# Designing a minibinder against a DUF985 protein

The target is a DUF985 domain-containing protein from Jatrophihabitans. Its binding site combines a proline-containing stretch near the start of the chain with a largely hydrophobic patch near the end.

Target sequence: MTTLDPRALGMQPHPEGGWYRETWRHEATVETPAGTRPLATCVAFLLEPGQHSAWHRVRSPELWLWQGGGALLLTVGGTADAPVAGAEVRLDVGGQHLVQGEEWQTARPAGAEAVLVACVVSPGFDFADFSLAPA

Starting binder, 79 residues: RRRRLRWTVYETIEALVGDLRVKVFVLRIRDDDDDDDDDDYLVFVWIRDLRTGRQLQIQFLVPEHRLASVLRRIRRLLR

The predicted pose of the binder on its target:
Amino acid sequence: MTTLDPRALGMQPHPEGGWYRETWRHEATVETPAGTRPLATCVAFLLEPGQHSAWHRVRSPELWLWQGGGALLLTVGGTADAPVAGAEVRLDVGGQHLVQGEEWQTARPAGAEAVLVACVVSPGFDFADFSLAPA
Amino acid sequence: RRRRLRWTVYETIEALVGDLRVKVFVLRIRDDDDDDDDDDYLVFVWIRDLRTGRQLQIQFLVPEHRLASVLRRIRRLLR
């Protein structure tokens, strides 16, 4: 039974899978080796039952903060050229987990309920820094 | 009652065309409740002008029978 509707939440599809909406973009910027970035960004991210966040990595660290629905299973995959599934973290009420910069990551709902999280990236998210694992 | 759509990564394309950095992400969308022979695909295009830092993001839905021609056009534009 799903109690969360991505369209009602103003979300759009993400290339990694799931639905997202940027909720915050810091006005200050910082210089990184990959260029200028906002100091931080935040998105609301929703996974419906049967969806998952495909294996991906981001140059900046990414903080996952559980917001509602069912529990989330988040798996990290190391920093090599391709992911190798490693530790799995369960996120629910009060849960959060920091994924290191350049660390592969994937996620899915633990059960039959949709999962809502916030994801904070600092320095802020940019698709230049984003990669999906090879198909 | 509600349709359950399964999204899977189908293809990614990265290119540098002059001063434009381009990433294309393609997701296959399959309806688990409707076993039709024609899946839909979500195509995301991200472009960064390296001179100015300006960027453009667009996304659009493509039926399976059009996907090959759409990707061929994209690849041609990316040389």

All structures and binding outcomes here are computed predictions, not experimental measurements. Each step swaps binder residues in the current lead, initially the starting design.

## Step 1: glutamate in place of Trp7, tyrosine in place of Arg21

What happens when strand 1 loses a ring and strand 2 gains one?

Result: Predicted binding is reduced. Trp7 rests against target Pro13, Gly17, Gly18 and Trp19, whereas Glu7 finds no lasting partner. Tyr21 packs against target Ala128, apparently too little compensation.

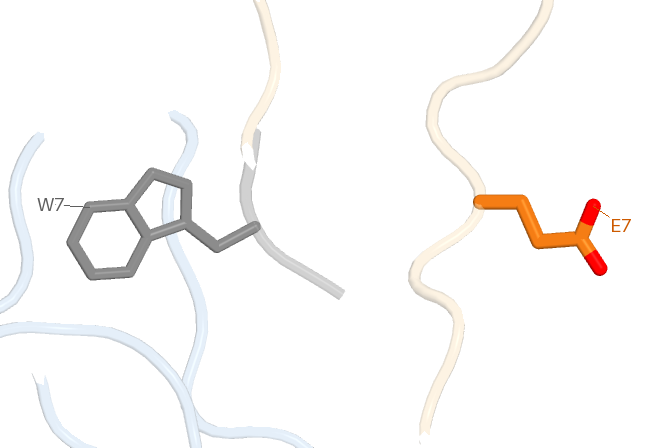
Glutamate (orange) in place of Trp7 (gray, overlaid on the new pose), with no target residue (otherwise blue) near enough to draw. The close-ups each come from a single predicted structure, whose polar contacts are dashed; a bond that most other predictions lack is treated as absent in the text.

## Step 2: valine in place of Lys23, leucine in place of Phe44

Do smaller hydrophobic residues suit strands 2 and 3?

Result: The modelled interface deteriorates sharply, leaving no reliable placement. In the lead, Lys23 hydrogen-bonds to the backbone of target Phe127, Ala128 and Phe130, which valine's side chain cannot do. Phe44 covers target Pro13, His14 and Pro15, so either loss could matter.

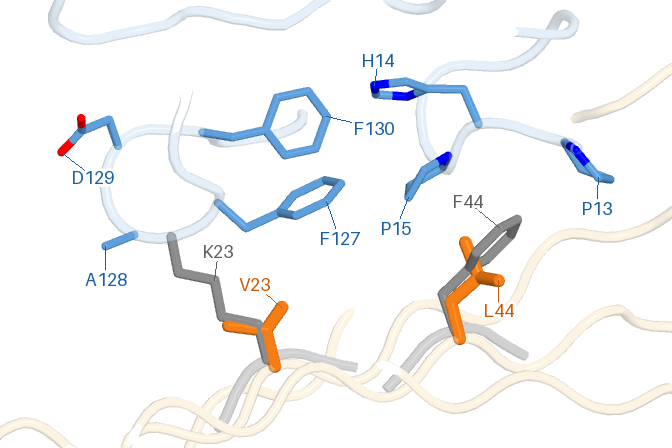
Valine and leucine in place of Lys23 and Phe44, overlaid on the earlier pose near target Pro15 and Phe127.

## Step 3: methionine in place of Arg6, glutamine in place of Lys23

Can neutral residues replace two positive charges?

Result: This variant is expected to be a far weaker binder, and its pose is uncertain. Arg6 only grazes target Gly50, making Lys23 the likelier cause: a neutral amide may not match lysine's hold on the target backbone.

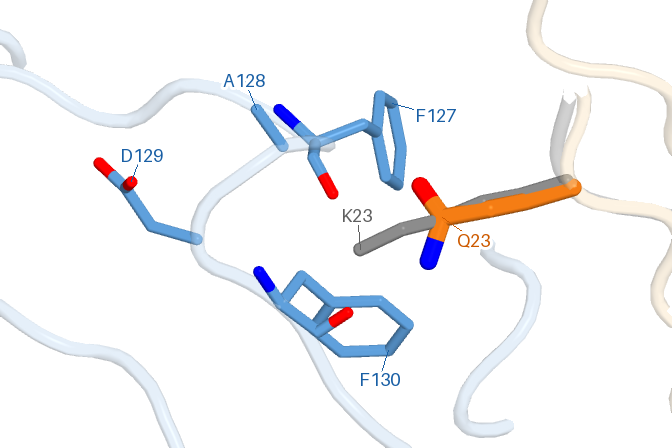
Glutamine in place of Lys23, overlaid on the earlier pose beside target Phe127 through Phe130.

## Step 4: glutamate in place of Trp7, serine in place of Gln59

How does Glu7 fare alongside a strand 4 swap?

Result: Predicted binding is essentially unchanged, and the lead stays. Glu7 now hydrogen-bonds to target Gln51 and the Gly18 backbone, while binder Gln57 bonds to target Gln12 and Tyr20. These polar contacts may offset the lost tryptophan packing.

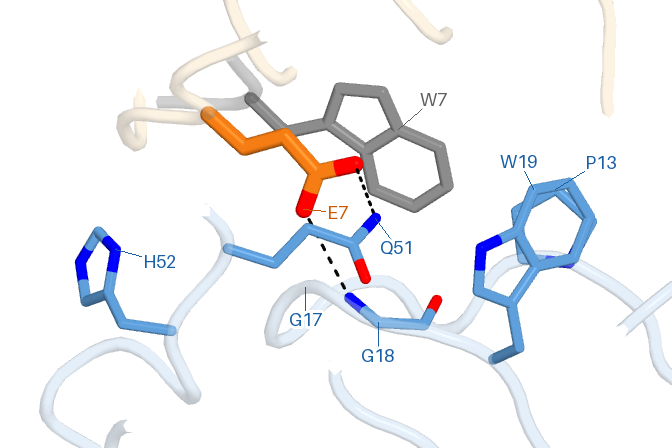
Glutamate in place of Trp7, near target Gly18 and Gln51.

## Step 5: glutamine in place of Arg21, isoleucine in place of Leu27, arginine in place of Trp46

What follows from reworking strands 2 and 3?

Result: Predicted binding is greatly reduced, with no dependable pose. Trp46 lies against target Phe127 and Ala128, a nonpolar surface that probably suits arginine poorly, though the other swaps may contribute.

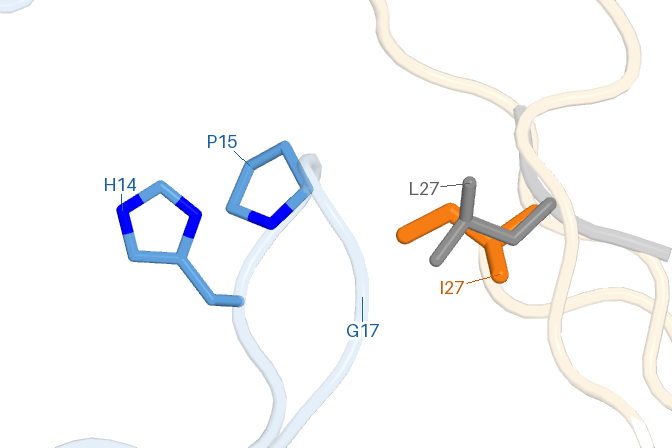
Isoleucine in place of Leu27, overlaid on the earlier pose near target Pro15.

## Step 6: methionine in place of both Val9 and Lys23, tyrosine in place of Arg48

Does a more hydrophobic face help?

Result: The variant is predicted to bind much more weakly and cannot be placed confidently. It gives up Lys23's hydrogen bonds and Arg48's salt bridge to target Asp126. Any relief of repulsion between Arg48 and target Arg37 seems insufficient.

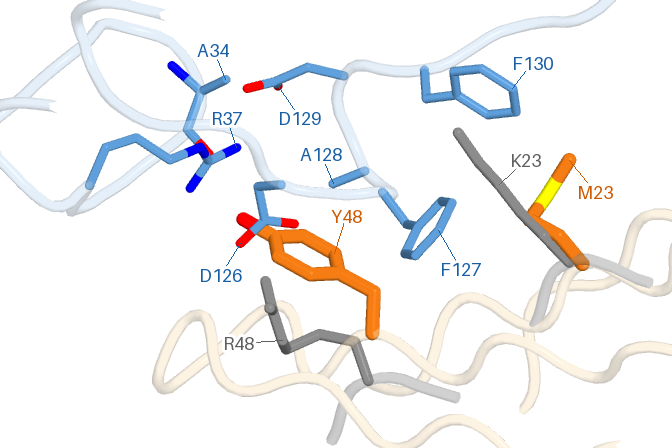
Methionine and tyrosine in place of Lys23 and Arg48, overlaid on the earlier pose near target Arg37, Asp126 and Phe127.

## Step 7: tyrosine in place of Arg6, lysine in place of Gln59

What about two lightly engaged positions on strands 1 and 4?

Result: A weaker binder is expected. Tyr6 meets target Gln51 and Lys59 hydrogen-bonds to target Gln12, while binder Phe44 shifts from target Pro13 and His14 to Phe127. These contacts do not clearly explain the decline.

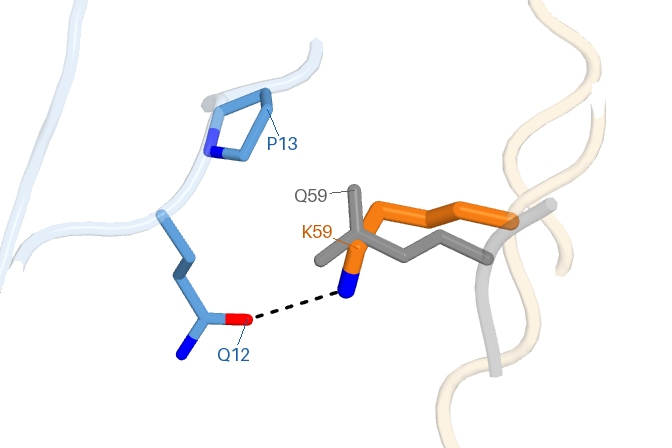
Lysine in place of Gln59, beside target Gln12 and Pro13.

## Step 8: methionine in place of Arg6, phenylalanine in place of Tyr10, tyrosine in place of Phe44

How are two conservative aromatic swaps received alongside Met6?

Result: The modelled interface deteriorates greatly. Tyr44 gains a hydrogen bond to target Tyr20 and packing against Phe127, but leaves target Pro13 and His14. Accommodating the hydroxyl may displace the ring, although the peripheral strand 1 swaps cannot be excluded.

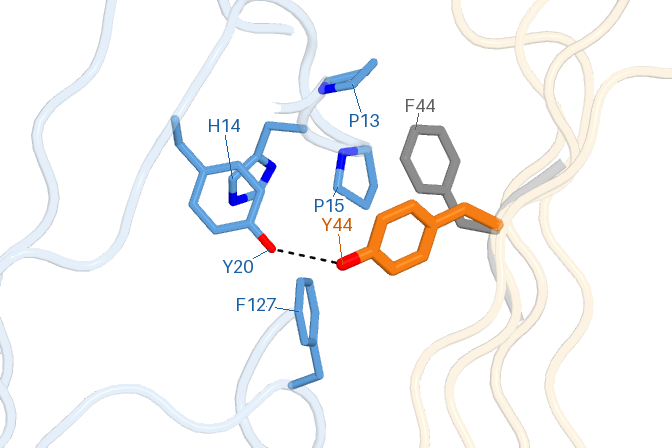
Tyrosine in place of Phe44, among target Pro15, Tyr20 and Phe127.

## Step 9: leucine in place of both Arg2 and Phe25

Can leucine serve in a loop and on strand 2?

Result: Predicted binding falls steeply, and no trustworthy pose emerges. Arg2 hardly reaches the target, but Phe25 spans target Pro15, Phe130 and Leu132. Leucine may be too small to bridge both halves of the site.

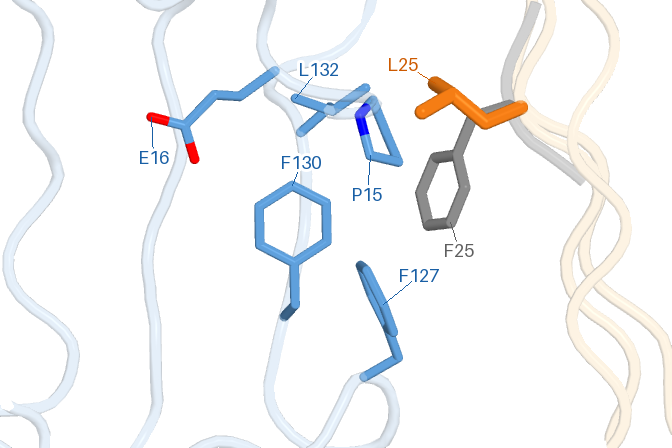
Leucine in place of Phe25, overlaid on the earlier pose near target Pro15, Phe130 and Leu132.

## Step 10: leucine in place of both Trp7 and Phe44, isoleucine in place of Arg21

How do branched hydrophobic residues perform across three strands?

Result: Much weaker binding is predicted. Leu7 only brushes target Pro13, Ile21 has no stable contact, and Leu44 retains just target Pro15. The smaller side chains seem to surrender aromatic packing without supplying anything in return.

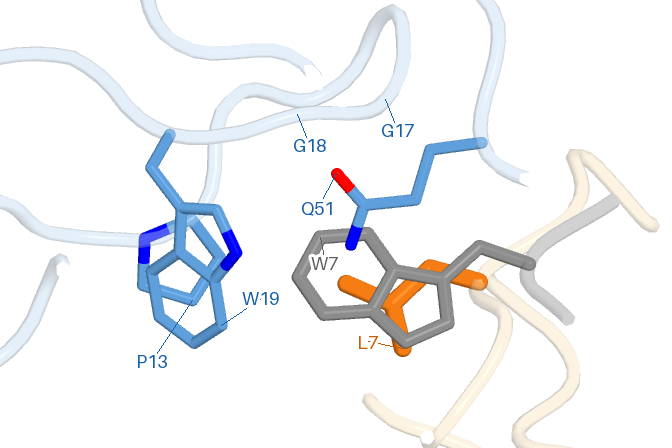
Leucine in place of Trp7, near target Pro13 and Trp19.

## Step 11: lysine in place of Arg21, phenylalanine in place of Gln55

Do these fringe positions on strands 2 and 4 matter?

Result: Predicted binding is greatly reduced, and the placement becomes uncertain. Arg21 and Gln55 merely skim target Ala128 and Asp126, respectively, so their contacts leave this large loss unexplained.

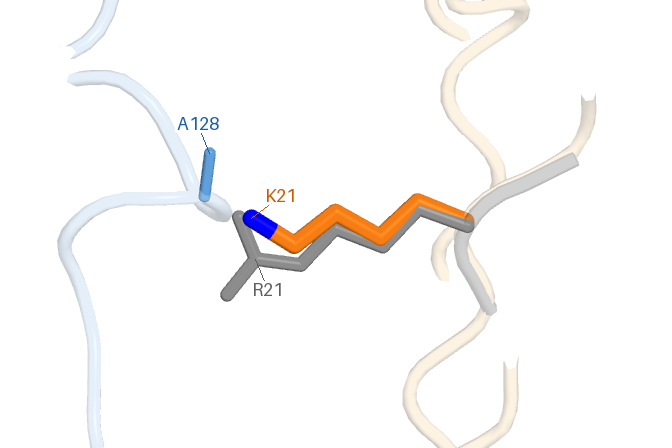
Lysine in place of Arg21, overlaid on the earlier pose beside target Ala128.

## Step 12: asparagine in place of Trp7, histidine in place of Arg21, glutamate in place of Gln57

What do polar swaps on strands 1, 2 and 4 bring?

Result: Predicted binding is improved, and all three swaps enter the current lead. Asn7 trades tryptophan's packing for hydrogen bonds with target His52, involving the backbone of each. His21 makes no persistent contact, and Glu57 keeps glutamine's packing against target Phe127. The new bonds plausibly anchor strand 1, but no swap is tested alone.

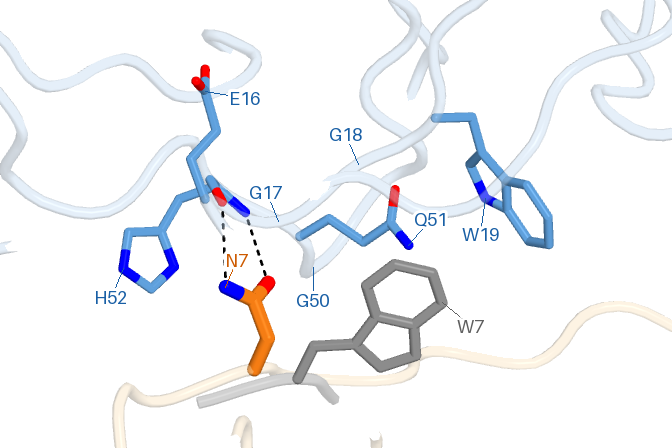
Asparagine in place of Trp7, near target Gly18, Gln51 and His52.

## Step 13: glutamate in place of Asp32, proline in place of Gln59

How do a longer loop side chain and a strand 4 proline fare?

Result: The design is predicted to bind more tightly and becomes the current lead. Position 32 still lacks a steady target contact. Gln59 packs against target Pro13, whereas Pro59 also reaches target Gln12. Binder Glu57 gains a hydrogen bond to that glutamine, and Lys23 and Phe44 add packing against target Phe127 and Tyr20, respectively. Proline often disrupts strands, but here its rigid ring may help seat the binder.

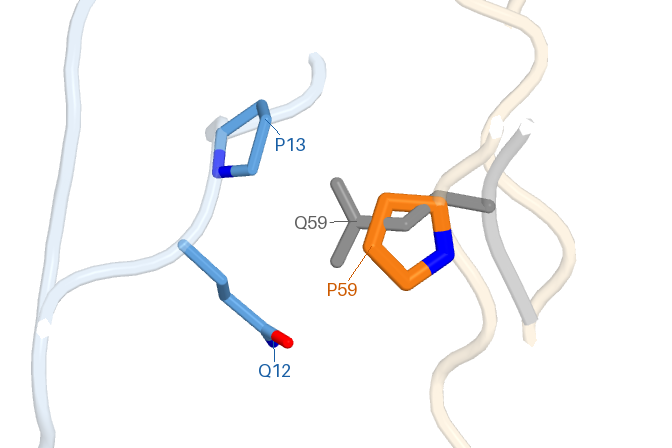
Proline in place of Gln59, beside target Gln12 and Pro13.

## Step 14: asparagine in place of Arg6, tyrosine in place of Glu57, threonine in place of Pro59

What comes of revising strand 4 together with position 6?

Result: Predicted binding holds about level, so the swaps are not kept. Tyr57 exchanges hydrogen bonds to target Gln12 and Tyr20 for packing against Pro15, and Thr59 loses proline's contacts. Asn6 bonds to the target's Gly50 backbone. Gains and losses appear to cancel.

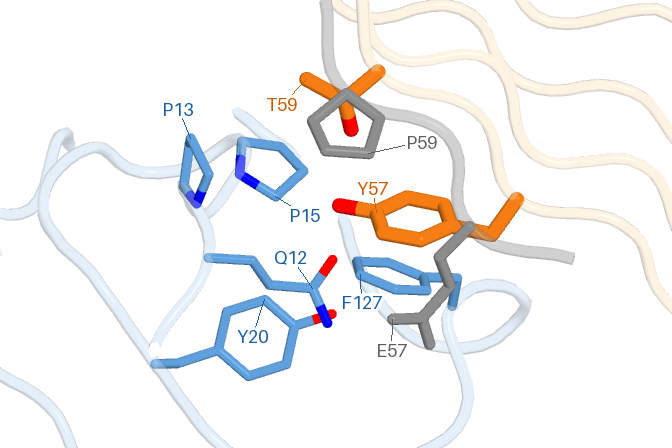
Tyrosine and threonine in place of Glu57 and Pro59, near target Gln12, Pro15 and Phe127.

## Step 15: alanine in place of Arg6, arginine in place of Asn7, isoleucine in place of Leu27

What if arginine moves along strand 1 while position 27 changes shape?

Result: The modelled interface deteriorates. Arg7 bonds to the target's His14 backbone instead of His52, and Ile27 only grazes target Pro15, where leucine packs. Either change could loosen the fit.

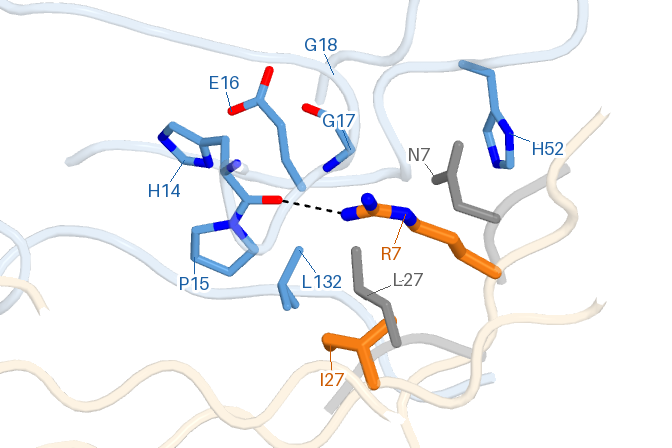
Arginine and isoleucine in place of Asn7 and Leu27, near target His14, Pro15 and His52.

## Step 16: lysine in place of both Arg4 and Leu42, isoleucine in place of Leu27

How does Ile27 combine with lysines in a loop and strand 3?

Result: A far weaker binder is expected. Lys42 trades packing against target Pro13 for a bond to the His14 backbone, and Ile27 moves from target Pro15 to Leu132. Binder Val9 gains contacts with target Ala133 and Ala135, but Asn7 loses target His52, suggesting an unfavorable shift.

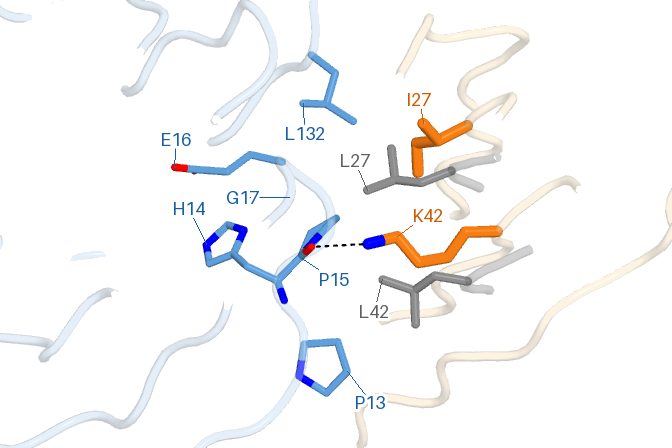
Isoleucine and lysine in place of Leu27 and Leu42, near target Pro13, His14 and Leu132.

## The resulting design

The best design comes from step 13 and carries Asn7, His21, Glu32, Glu57 and Pro59. Its interface is predicted with confidence.

Final sequence: RRRRLRNTVYETIEALVGDLHVKVFVLRIRDEDDDDDDDDYLVFVWIRDLRTGRQLEIPFLVPEHRLASVLRRIRRLLR

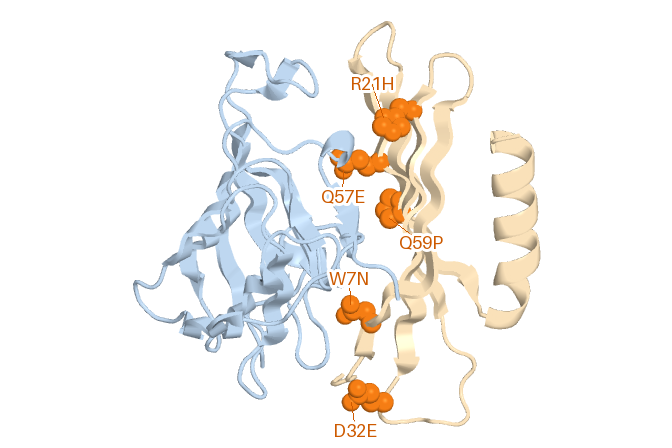
The final complex, with the target pale blue, the binder pale orange and side chains changed from the start as orange spheres.

## What this target wants from a binder

Because the swaps come in groups, individual preferences are inferences. The predictions favor an aromatic center on the binder: Phe25 bridging target Pro15, Phe130 and Leu132, Phe44 against target Pro15, Tyr20 and Phe127, and Trp46 over target Phe127 and Ala128. Around it, Leu27 and Leu42 cover target Pro15 and Pro13, while Val9 and Thr12 meet target Leu132.

They also favor well-placed polar groups: Lys23 at the target backbone around Phe127, Arg48 by target Asp126, Asn7 at target His52, and Glu57 by target Gln12 and Tyr20. Compact Pro59 fits alongside, although strand 4 tolerates some alternatives.

The predictions argue against replacing Lys23, shrinking the central rings, adding a hydroxyl to Phe44, using isoleucine at binder position 27, or putting positive charge at binder positions 42 and 46. A new hydrogen bond does not by itself ensure better predicted binding, especially when packing against the target's prolines is lost.